User: The target is a DUF1653 domain-containing protein from Pseudomonadota: MAMQDFRPGVYRHYKGDHYLALGLARADETDEVVVVYTRLYARAGLPMSTRLLRIWNETVDTGAGPQPRFAYVGHVTPEQG

The starting antibody Fv, numbered sequentially along each chain, is: VH: QVQLQESGPGLVKPSETLSLTCTVSGFSVTSYDLHWVRQAPGKGLEWLGVILKDGGTRYNTPFTSRLTISVDTSKNQFSLKLSSVTAADTAVYYCARRIEGYFDHWGQGTLVTVSS VL: EIVLTQSPDFQSVTPKEKVTITCRASQSIQYFLHWYQQKPDQSPKLLIKHASTLESGIPSRFSGSGSGTDFTLTINSLEAEDAATYYCQQGAALPATFGQGTKLEIK

Computed backbone of the complex, before any changes:
């Protein structure tokens, strides 16, 4: 059953890293919808990013068959994992 | 009141450039994202592109090499140029205003026929 | 791009009956789905925005529902002036995309 609202929470990228999705925003420059998210691993630079909702919801083919670019894994913070 | 109206030649020869102007009233062309959408006879709606309120443009992939959208702020107008037209470009052309993802106002549409 | 598929392509209906038109998106677009009515020789007219919000001036017999990938436009107690083609449109991404349309005729 499709969700009425976007589900904030922890997502796993198909390459293995985890991200916390905070919610949706409208990119003022293009009137497109983006996911606002932050990485859950250490790296230099800005921790928060946006990704077009269209790209966030894509299916990717990794050779082991199709899988979501970002897969929802929970609504808990990463420090509980 | 918010209005948009298309104008331009109704007949264009193959290989030439289709040129249309949308005259708007009730708002400034610099305050909204302004789009062109077309509809071939008996067919569905096809998005062509946008001129964004900051002056940037985005074009649908099939049209990136042929389409130019521009604005004339002194006349409160925006325009479409589509080069190298063929019969496949015969359609009713609409200008439209988009906000929050939906098109709230449309022009009346103008039929452009590409024919020898 | 996000593909929208409407069903049915065509429907002939009796006045005062209930009509349901569906729109399916190729990926989740949340509630960013809009509906338009287009009568012959006229421009499209916005009916429903954001899946379920009725545009000002549109009769209350029109309603919309759904989220994610599956959306429905409902016309309760169809009237003769509702004969038209109906389009869904997604507002989540560029390029803007439309369903192929659903033509309603009155018996």
């Amino acid at each position: 059953m499709a969700m009425q609202d976007f589900r904030p929470g922890v997502y796993r990228h198909y390459k293995g890293d985890h991200y916390l999705a905070l919610g949706l925003a409208r990119a003022d420059e293009t009137d497109e919808v983006v996911v606002v998210y932050t990485r859950l691993y250490a790296r230099a630079g800005l921790p928060m990013s946006t990704r077009l909702l269209r790209i966030w919801n894509e299916t990717v083919d990794t050779g082991a068959g199709p899988q979501p670019r970002f897969a929802y894994v929970g609504h808990v913070t990463p420090e509980q994992g | 009141q918010v209005q948009l109206q298309e104008s331009g030649p109704g007949l264009v020869k193959p290989s030439e450039t289709l040129s249309l102007t949308c005259t708007v009233s009730g708002f400034s062309v610099t305050s909204y994202d302004l789009h062109w959408v077309r509809q071939a006879p008996g067919k569905g709606l096809e998005w062509l592109g946008v001129i964004l309120k900051d002056g940037g443009t985005r074009y649908n992939t099939p049209f990136t090499s042929r389409l130019t959208i521009s604005v004339d702020t002194s006349k409160n107008q925006f325009s479409l140029k589509l080069s190298s037209v063929t019969a496949a470009d015969t359609a009713v052309y609409y200008c439209a205003r988009r906000i929050e993802g939906y098109f709230d106002h449309w022009g009346q549409g103008t039929l452009v026929t590409v024919s020898s | 791009e996000i593909v929208l598929t409407q069903s049915p392509d065509f429907q002939s209906v009796t006045p005062k009956e209930k009509v349901t038109i569906t729109c399916r998106a190729s990926q989740s677009i949340q509630y960013f789905l809009h509906w338009y009515q287009q009568k012959p020789d006229q421009s499209p007219k916005l009916l429903i925005k954001h899946a379920s919000t009725l545009e000002s001036g549109i009769p209350s017999r029109f309603s919309g529902s759904g989220s994610g990938t599956d959306f429905t436009l409902t016309i309760n107690s169809l009237e003769a002036e509702d004969a038209a083609t109906y389009y869904c449109q997604q507002g989540a991404a560029l390029p803007a995309t439309f369903g192929q349309g659903t033509k309603l005729e009155i018996k």

Model: All structures and binding effects here are model predictions, so experiments might show something different.

User: VH Arg58 forms a salt bridge with target Glu32, and the VH Gly101 backbone hydrogen-bonds to target Asp31. Would p.Arg58Thr with p.Gly101Gln be a step backward?

Model: Yes, predicted binding worsens greatly, and the mutant has no reliable pose. Losing the bridge or crowding CDR-H3 could be responsible, but the two cannot be separated.

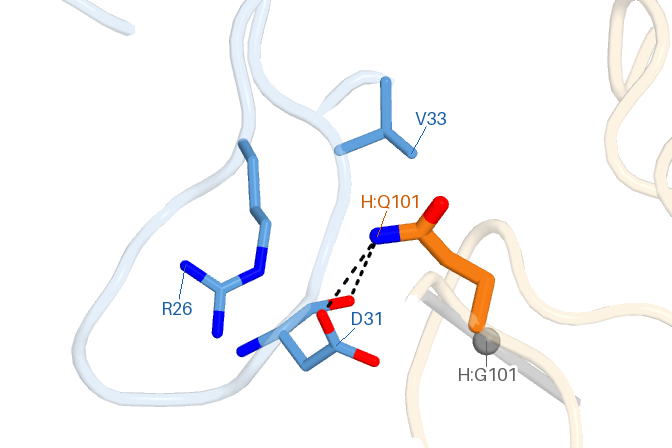
VH p.Gly101Gln, old residue gray and new orange, with target Arg26, Asp31 and Val33 in blue. In every panel, a dashed line is a polar contact in that particular model; only those that persist from model to model count as bonds in the text.

User: The VH Glu100 backbone hydrogen-bonds to target Asp31. In your opinion, does p.Glu100Gly push affinity up or down?

Model: Down, and sharply, in the prediction. No dependable pose emerges, but glycine may make CDR-H3 too flexible to hold its backbone in place.

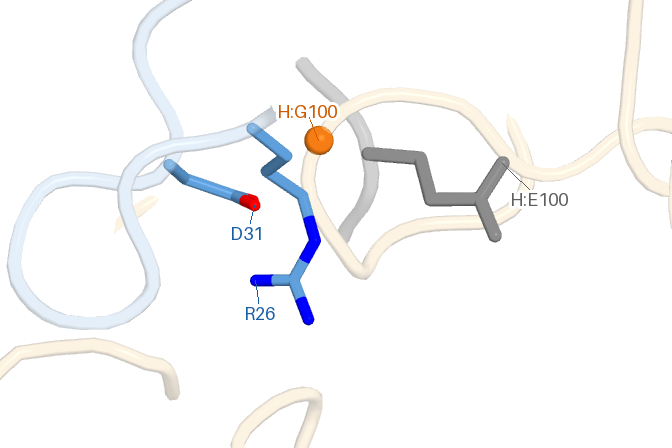
VH p.Glu100Gly with target Arg26 and Asp31.

User: VH Arg98 makes a salt bridge with target Asp31. Does p.Arg98Tyr weaken or strengthen the association?

Model: It weakens the modelled association greatly, leaving the pose uncertain. Neutral tyrosine presumably cannot replace the charge pairing.

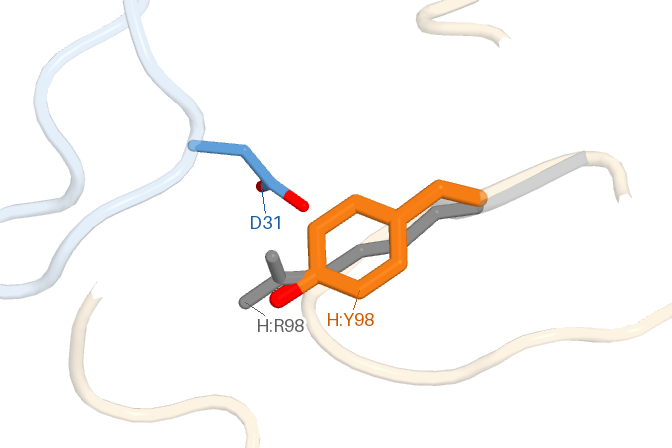
VH p.Arg98Tyr overlaid on the parent pose, with target Asp31.

User: VL Leu94 rests against target Glu32 and hydrogen-bonds to it through its own backbone. Does p.Leu94Lys improve binding?

Model: No, predicted binding is far worse. Lysine looks a natural partner for glutamate, and without a trustworthy pose the loss remains unexplained.

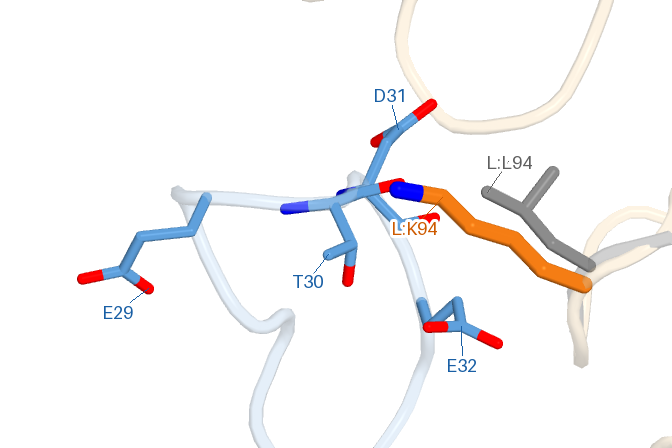
VL p.Leu94Lys on the parent pose, with target Glu29 through Glu32.

User: If VH Glu100, with its backbone bond to target Asp31, received p.Glu100Trp, would the mutant lose grip?

Model: Yes, its grip is expected to loosen, though less than with glycine. Its contacts are uncertain, but the bulky ring may fit poorly.

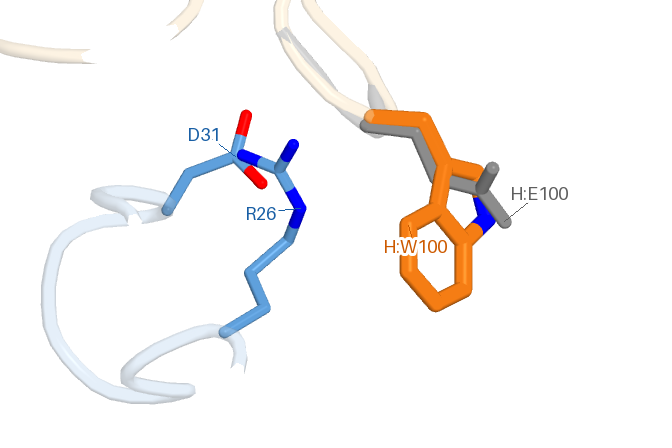
VH p.Glu100Trp on the parent pose, with target Arg26 and Asp31.

User: Characterise the effect of VH p.Arg58Asn with VH p.Glu100Phe, replacing residues that bond to target Glu32 and Asp31, respectively.

Model: Unfavourable: computed binding suffers heavily, with no settled pose. Asparagine cannot form the salt bridge and phenylalanine may share tryptophan's difficulty, so either could contribute.

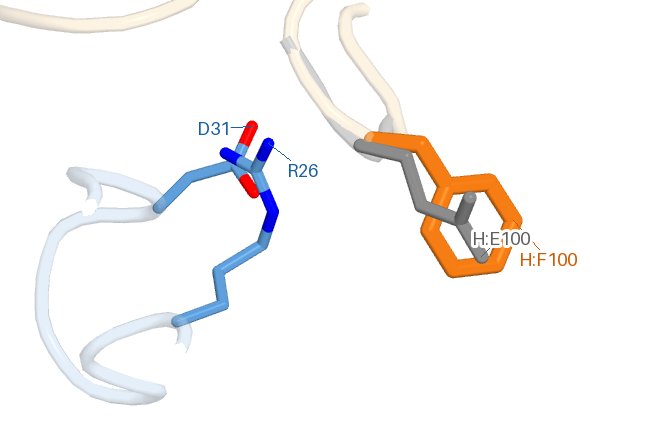
VH p.Glu100Phe on the parent pose, with target Arg26 and Asp31.

User: VL Tyr31, in CDR-L1, only grazes target Asp5. Would p.Tyr31Leu be a step backward?

Model: Yes, predicted binding worsens greatly. The mutant cannot be placed reliably, and so faint an original contact does not explain the drop.

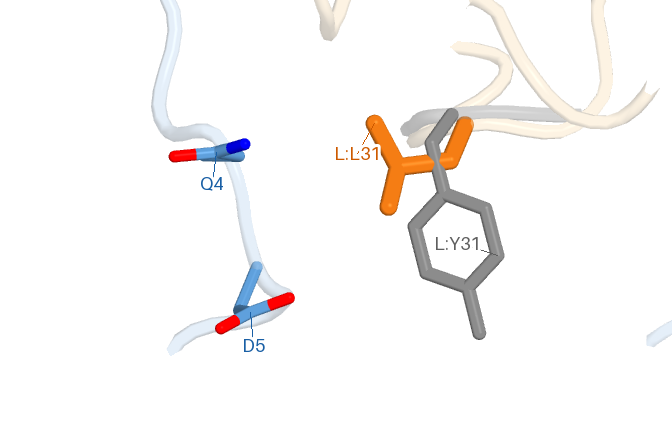
VL p.Tyr31Leu on the parent pose, with target Gln4 and Asp5.

User: VH p.Arg58Lys keeps the positive charge that pairs with target Glu32. Does it push affinity up or down?

Model: Far down, the model predicts, with no clear pose. Charge alone seems insufficient; the bridge may need arginine's reach and its flat guanidinium group, which can engage both carboxylate oxygens.

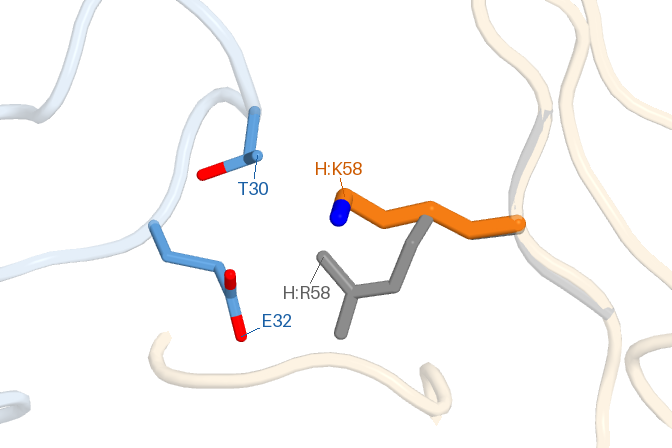
VH p.Arg58Lys on the parent pose, with target Thr30 and Glu32.

User: VL Gln30 lies against target Asp5 and Phe6, hydrogen-bonding to the latter's backbone, while VH Glu100 bonds to target Asp31. Does VL p.Gln30Val with VH p.Glu100Gly weaken or strengthen the association?

Model: It weakens the predicted association severely, and the contacts are unresolved. The glycine replacement does similar damage alone, so this says little about valine.

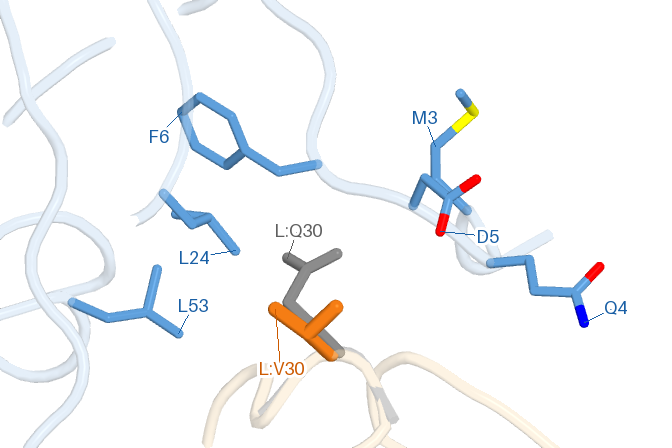
VL p.Gln30Val on the parent pose, with target residues including Asp5, Phe6, Leu24 and Leu53.

User: VL Gly91, in CDR-L3, brushes target Arg26, Asp31 and Val33. Does p.Gly91Glu improve binding?

Model: No, it makes computed binding much worse. There is no convincing pose, but glutamate may lack room there or be repelled by target Asp31.

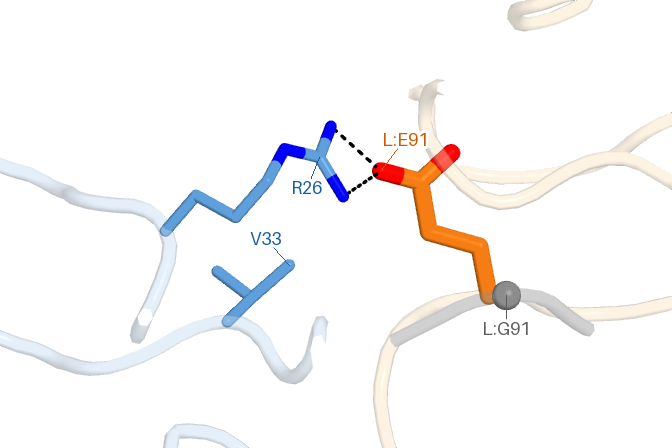
VL p.Gly91Glu with target Arg26 and Val33.

User: VL Gln27 touches target Arg54 and Asn57 and hydrogen-bonds to the former's backbone; VH Arg58 pairs with target Glu32. With VL p.Gln27Glu and VH p.Arg58Tyr, would the mutant lose grip?

Model: Yes, its modelled grip loosens greatly, and its placement is unclear. Losing the arginine could suffice, so the VL replacement cannot be judged separately.

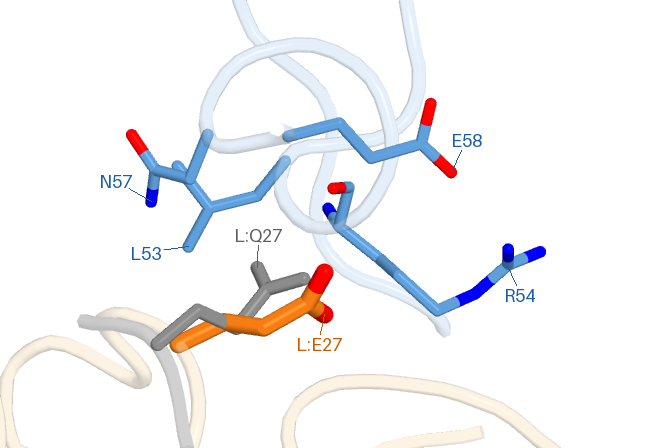
VL p.Gln27Glu on the parent pose, with target Leu53, Arg54, Asn57 and Glu58.

User: Characterise the effect of VH p.Arg98His, at the salt bridge to target Asp31.

Model: Unfavourable: predicted binding suffers badly, with no firm pose. Histidine is shorter and mostly uncharged, so like tyrosine it probably cannot sustain the bridge.

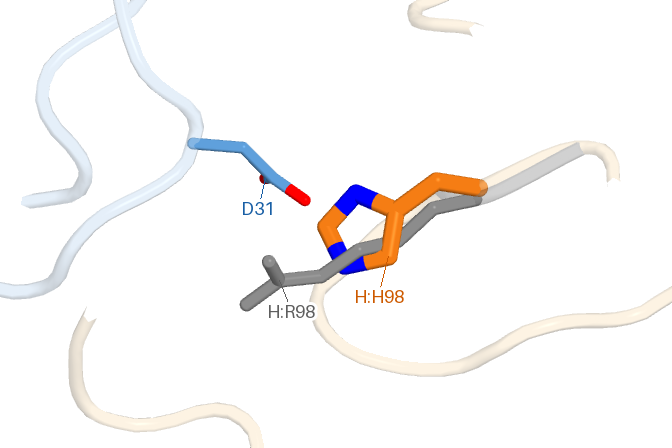
VH p.Arg98His on the parent pose, with target Asp31.

User: Would VL p.Gln30Val alone, replacing the glutamine that contacts target Asp5 and Phe6, be a step backward?

Model: No, it is a predicted step forward, and this mutant becomes the parent sequence. Valine loses the hydrogen bond but keeps both neighbours and adds target Leu24 and Leu53. A nonpolar side chain probably suits this hydrophobic patch, a benefit apparently masked earlier by VH p.Glu100Gly.

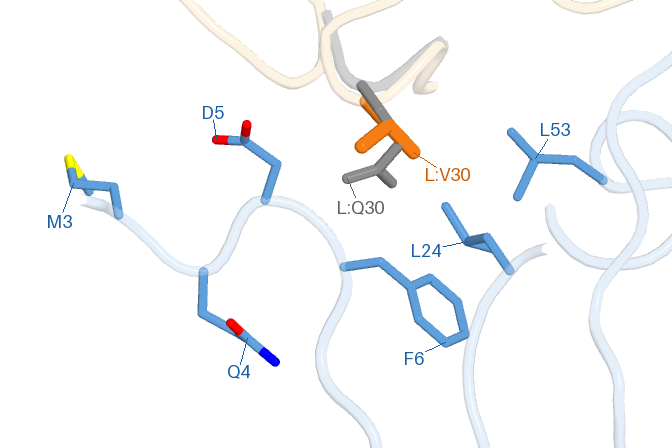
VL p.Gln30Val with target residues including Asp5, Phe6, Leu24 and Leu53.

User: VH Asp54, in CDR-H2, has no lasting target contact. In your view, does p.Asp54Ser push affinity up or down?

Model: Up, by prediction, and the replacement joins the parent sequence. Serine only skims target Glu29, so the gain may come from removing a negative charge near an acidic loop.

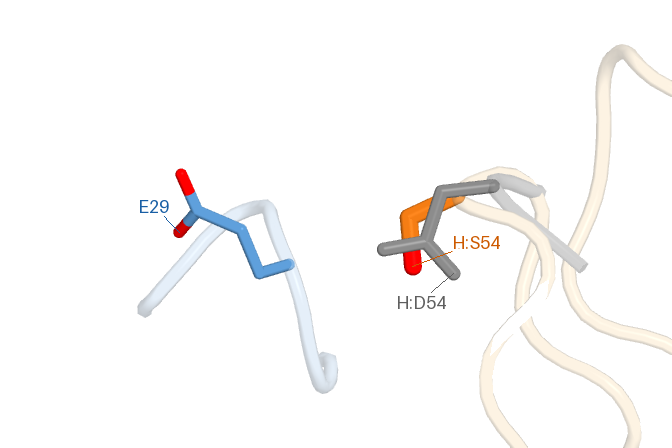
VH p.Asp54Ser with target Glu29.

User: In this parent sequence, VH Glu100 leans on target Arg26 and forms a salt bridge with it. Does p.Glu100Arg weaken or strengthen the association?

Model: It does neither appreciably in the model, so glutamate stays. Arginine lightly contacts target Arg26 and Asp31. The bridge seems dispensable, and a long polar side chain of either charge may serve.

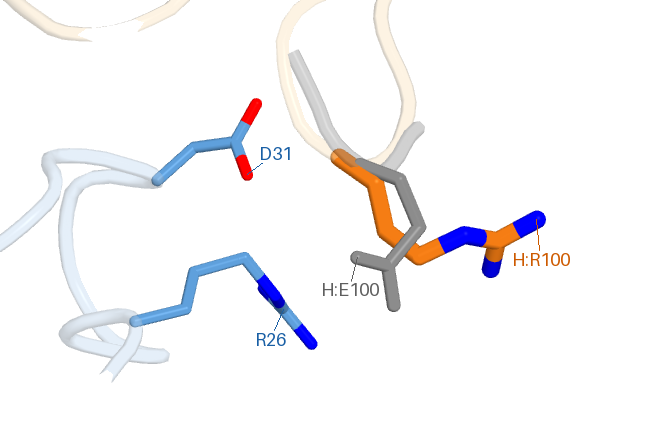
VH p.Glu100Arg with target Arg26 and Asp31.

User: VL Ala92 and target Val33 share a backbone-to-backbone hydrogen bond. Does p.Ala92Glu improve binding?

Model: No, it makes predicted binding worse, so alanine stays. Glutamate keeps that bond, presses against target Val33 and Leu53, and hydrogen-bonds to the target Arg54 backbone. Target Arg26 gains a bond to the VL Gly91 backbone but sits near the like-charged VH Arg98. Placing a carboxylate among nonpolar residues may cost more than the added contacts return.

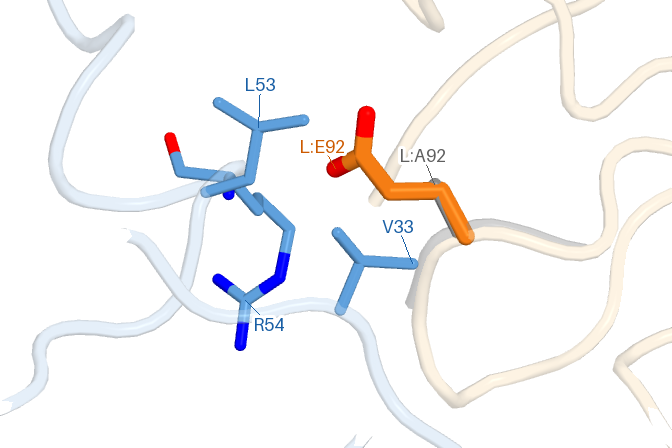
VL p.Ala92Glu with target Val33, Leu53 and Arg54.

User: VH Asp33 sits near the like-charged target Asp31, and VL Tyr31 now rests on target Met3. With VH p.Asp33Asn and VL p.Tyr31Glu, would the mutant lose grip?

Model: No, its grip is expected to tighten, and both replacements are kept. VH Asn33 hydrogen-bonds to the target Glu29 backbone, while VL Glu31 has no stable contact. VH Ser54 gains a hydrogen bond to target Glu29, and VL Ser67 one to the target Met3 backbone, although VH Arg98 nears target Arg26. Relief of repulsion between the aspartates is plausible, but neither replacement is tested alone.

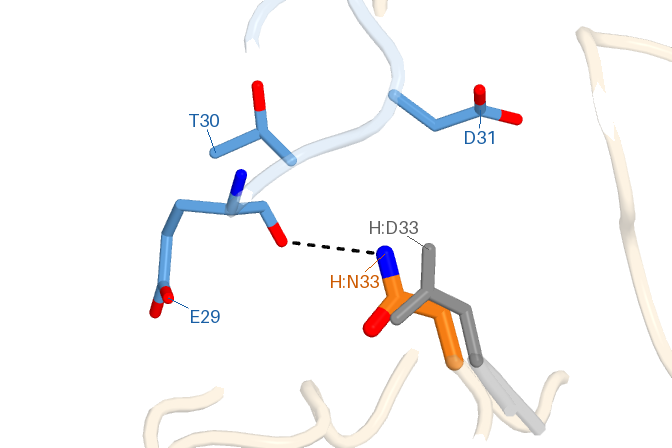
VH p.Asp33Asn with target Glu29, Thr30 and Asp31.

User: Which design ranks best overall?

Model: The one carrying VH p.Asp33Asn and p.Asp54Ser with VL p.Gln30Val and p.Tyr31Glu. Its predicted binding is far better than the starting design's, with moderate confidence in the interface.

Its sequence is: VH: QVQLQESGPGLVKPSETLSLTCTVSGFSVTSYNLHWVRQAPGKGLEWLGVILKSGGTRYNTPFTSRLTISVDTSKNQFSLKLSSVTAADTAVYYCARRIEGYFDHWGQGTLVTVSS VL: EIVLTQSPDFQSVTPKEKVTITCRASQSIVEFLHWYQQKPDQSPKLLIKHASTLESGIPSRFSGSGSGTDFTLTINSLEAEDAATYYCQQGAALPATFGQGTKLEIK

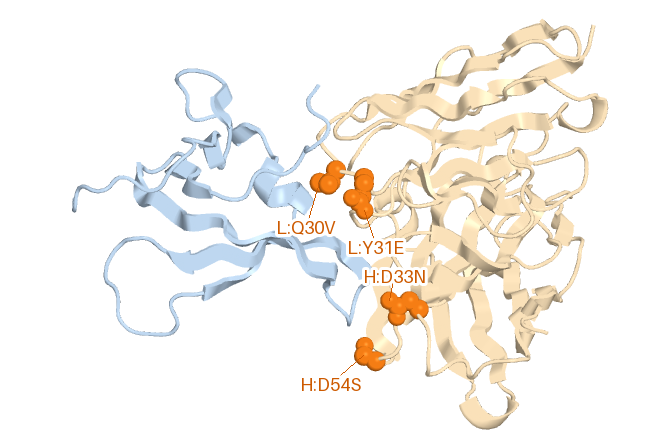
The whole complex, target pale blue and binder pale orange, with side chains that differ from the start as orange spheres.

User: What does this target want from a binder?

Model: The predictions favour arginines at VH 58 and 98, pairing with Glu32 and Asp31 in the target's acidic loop, where VH Lys53 also bridges to target Asp28. Nearby, they prefer neutral polar residues to aspartate at VH 54 and possibly VH 33. At VL 30 they favour a compact nonpolar side chain against target Phe6 and Leu24, while VL Phe32 covers target Leu24 and Val33.

They also favour keeping VL Gly91 and Ala92 small where their backbones bond to the target, leucine at VL 94, and a long polar residue at VH 100. They argue against replacing either arginine, even with lysine at VH 58, and against glycine or tryptophan at VH 100, glutamate at VL 91 or 92, lysine at VL 94 and leucine at VL 31.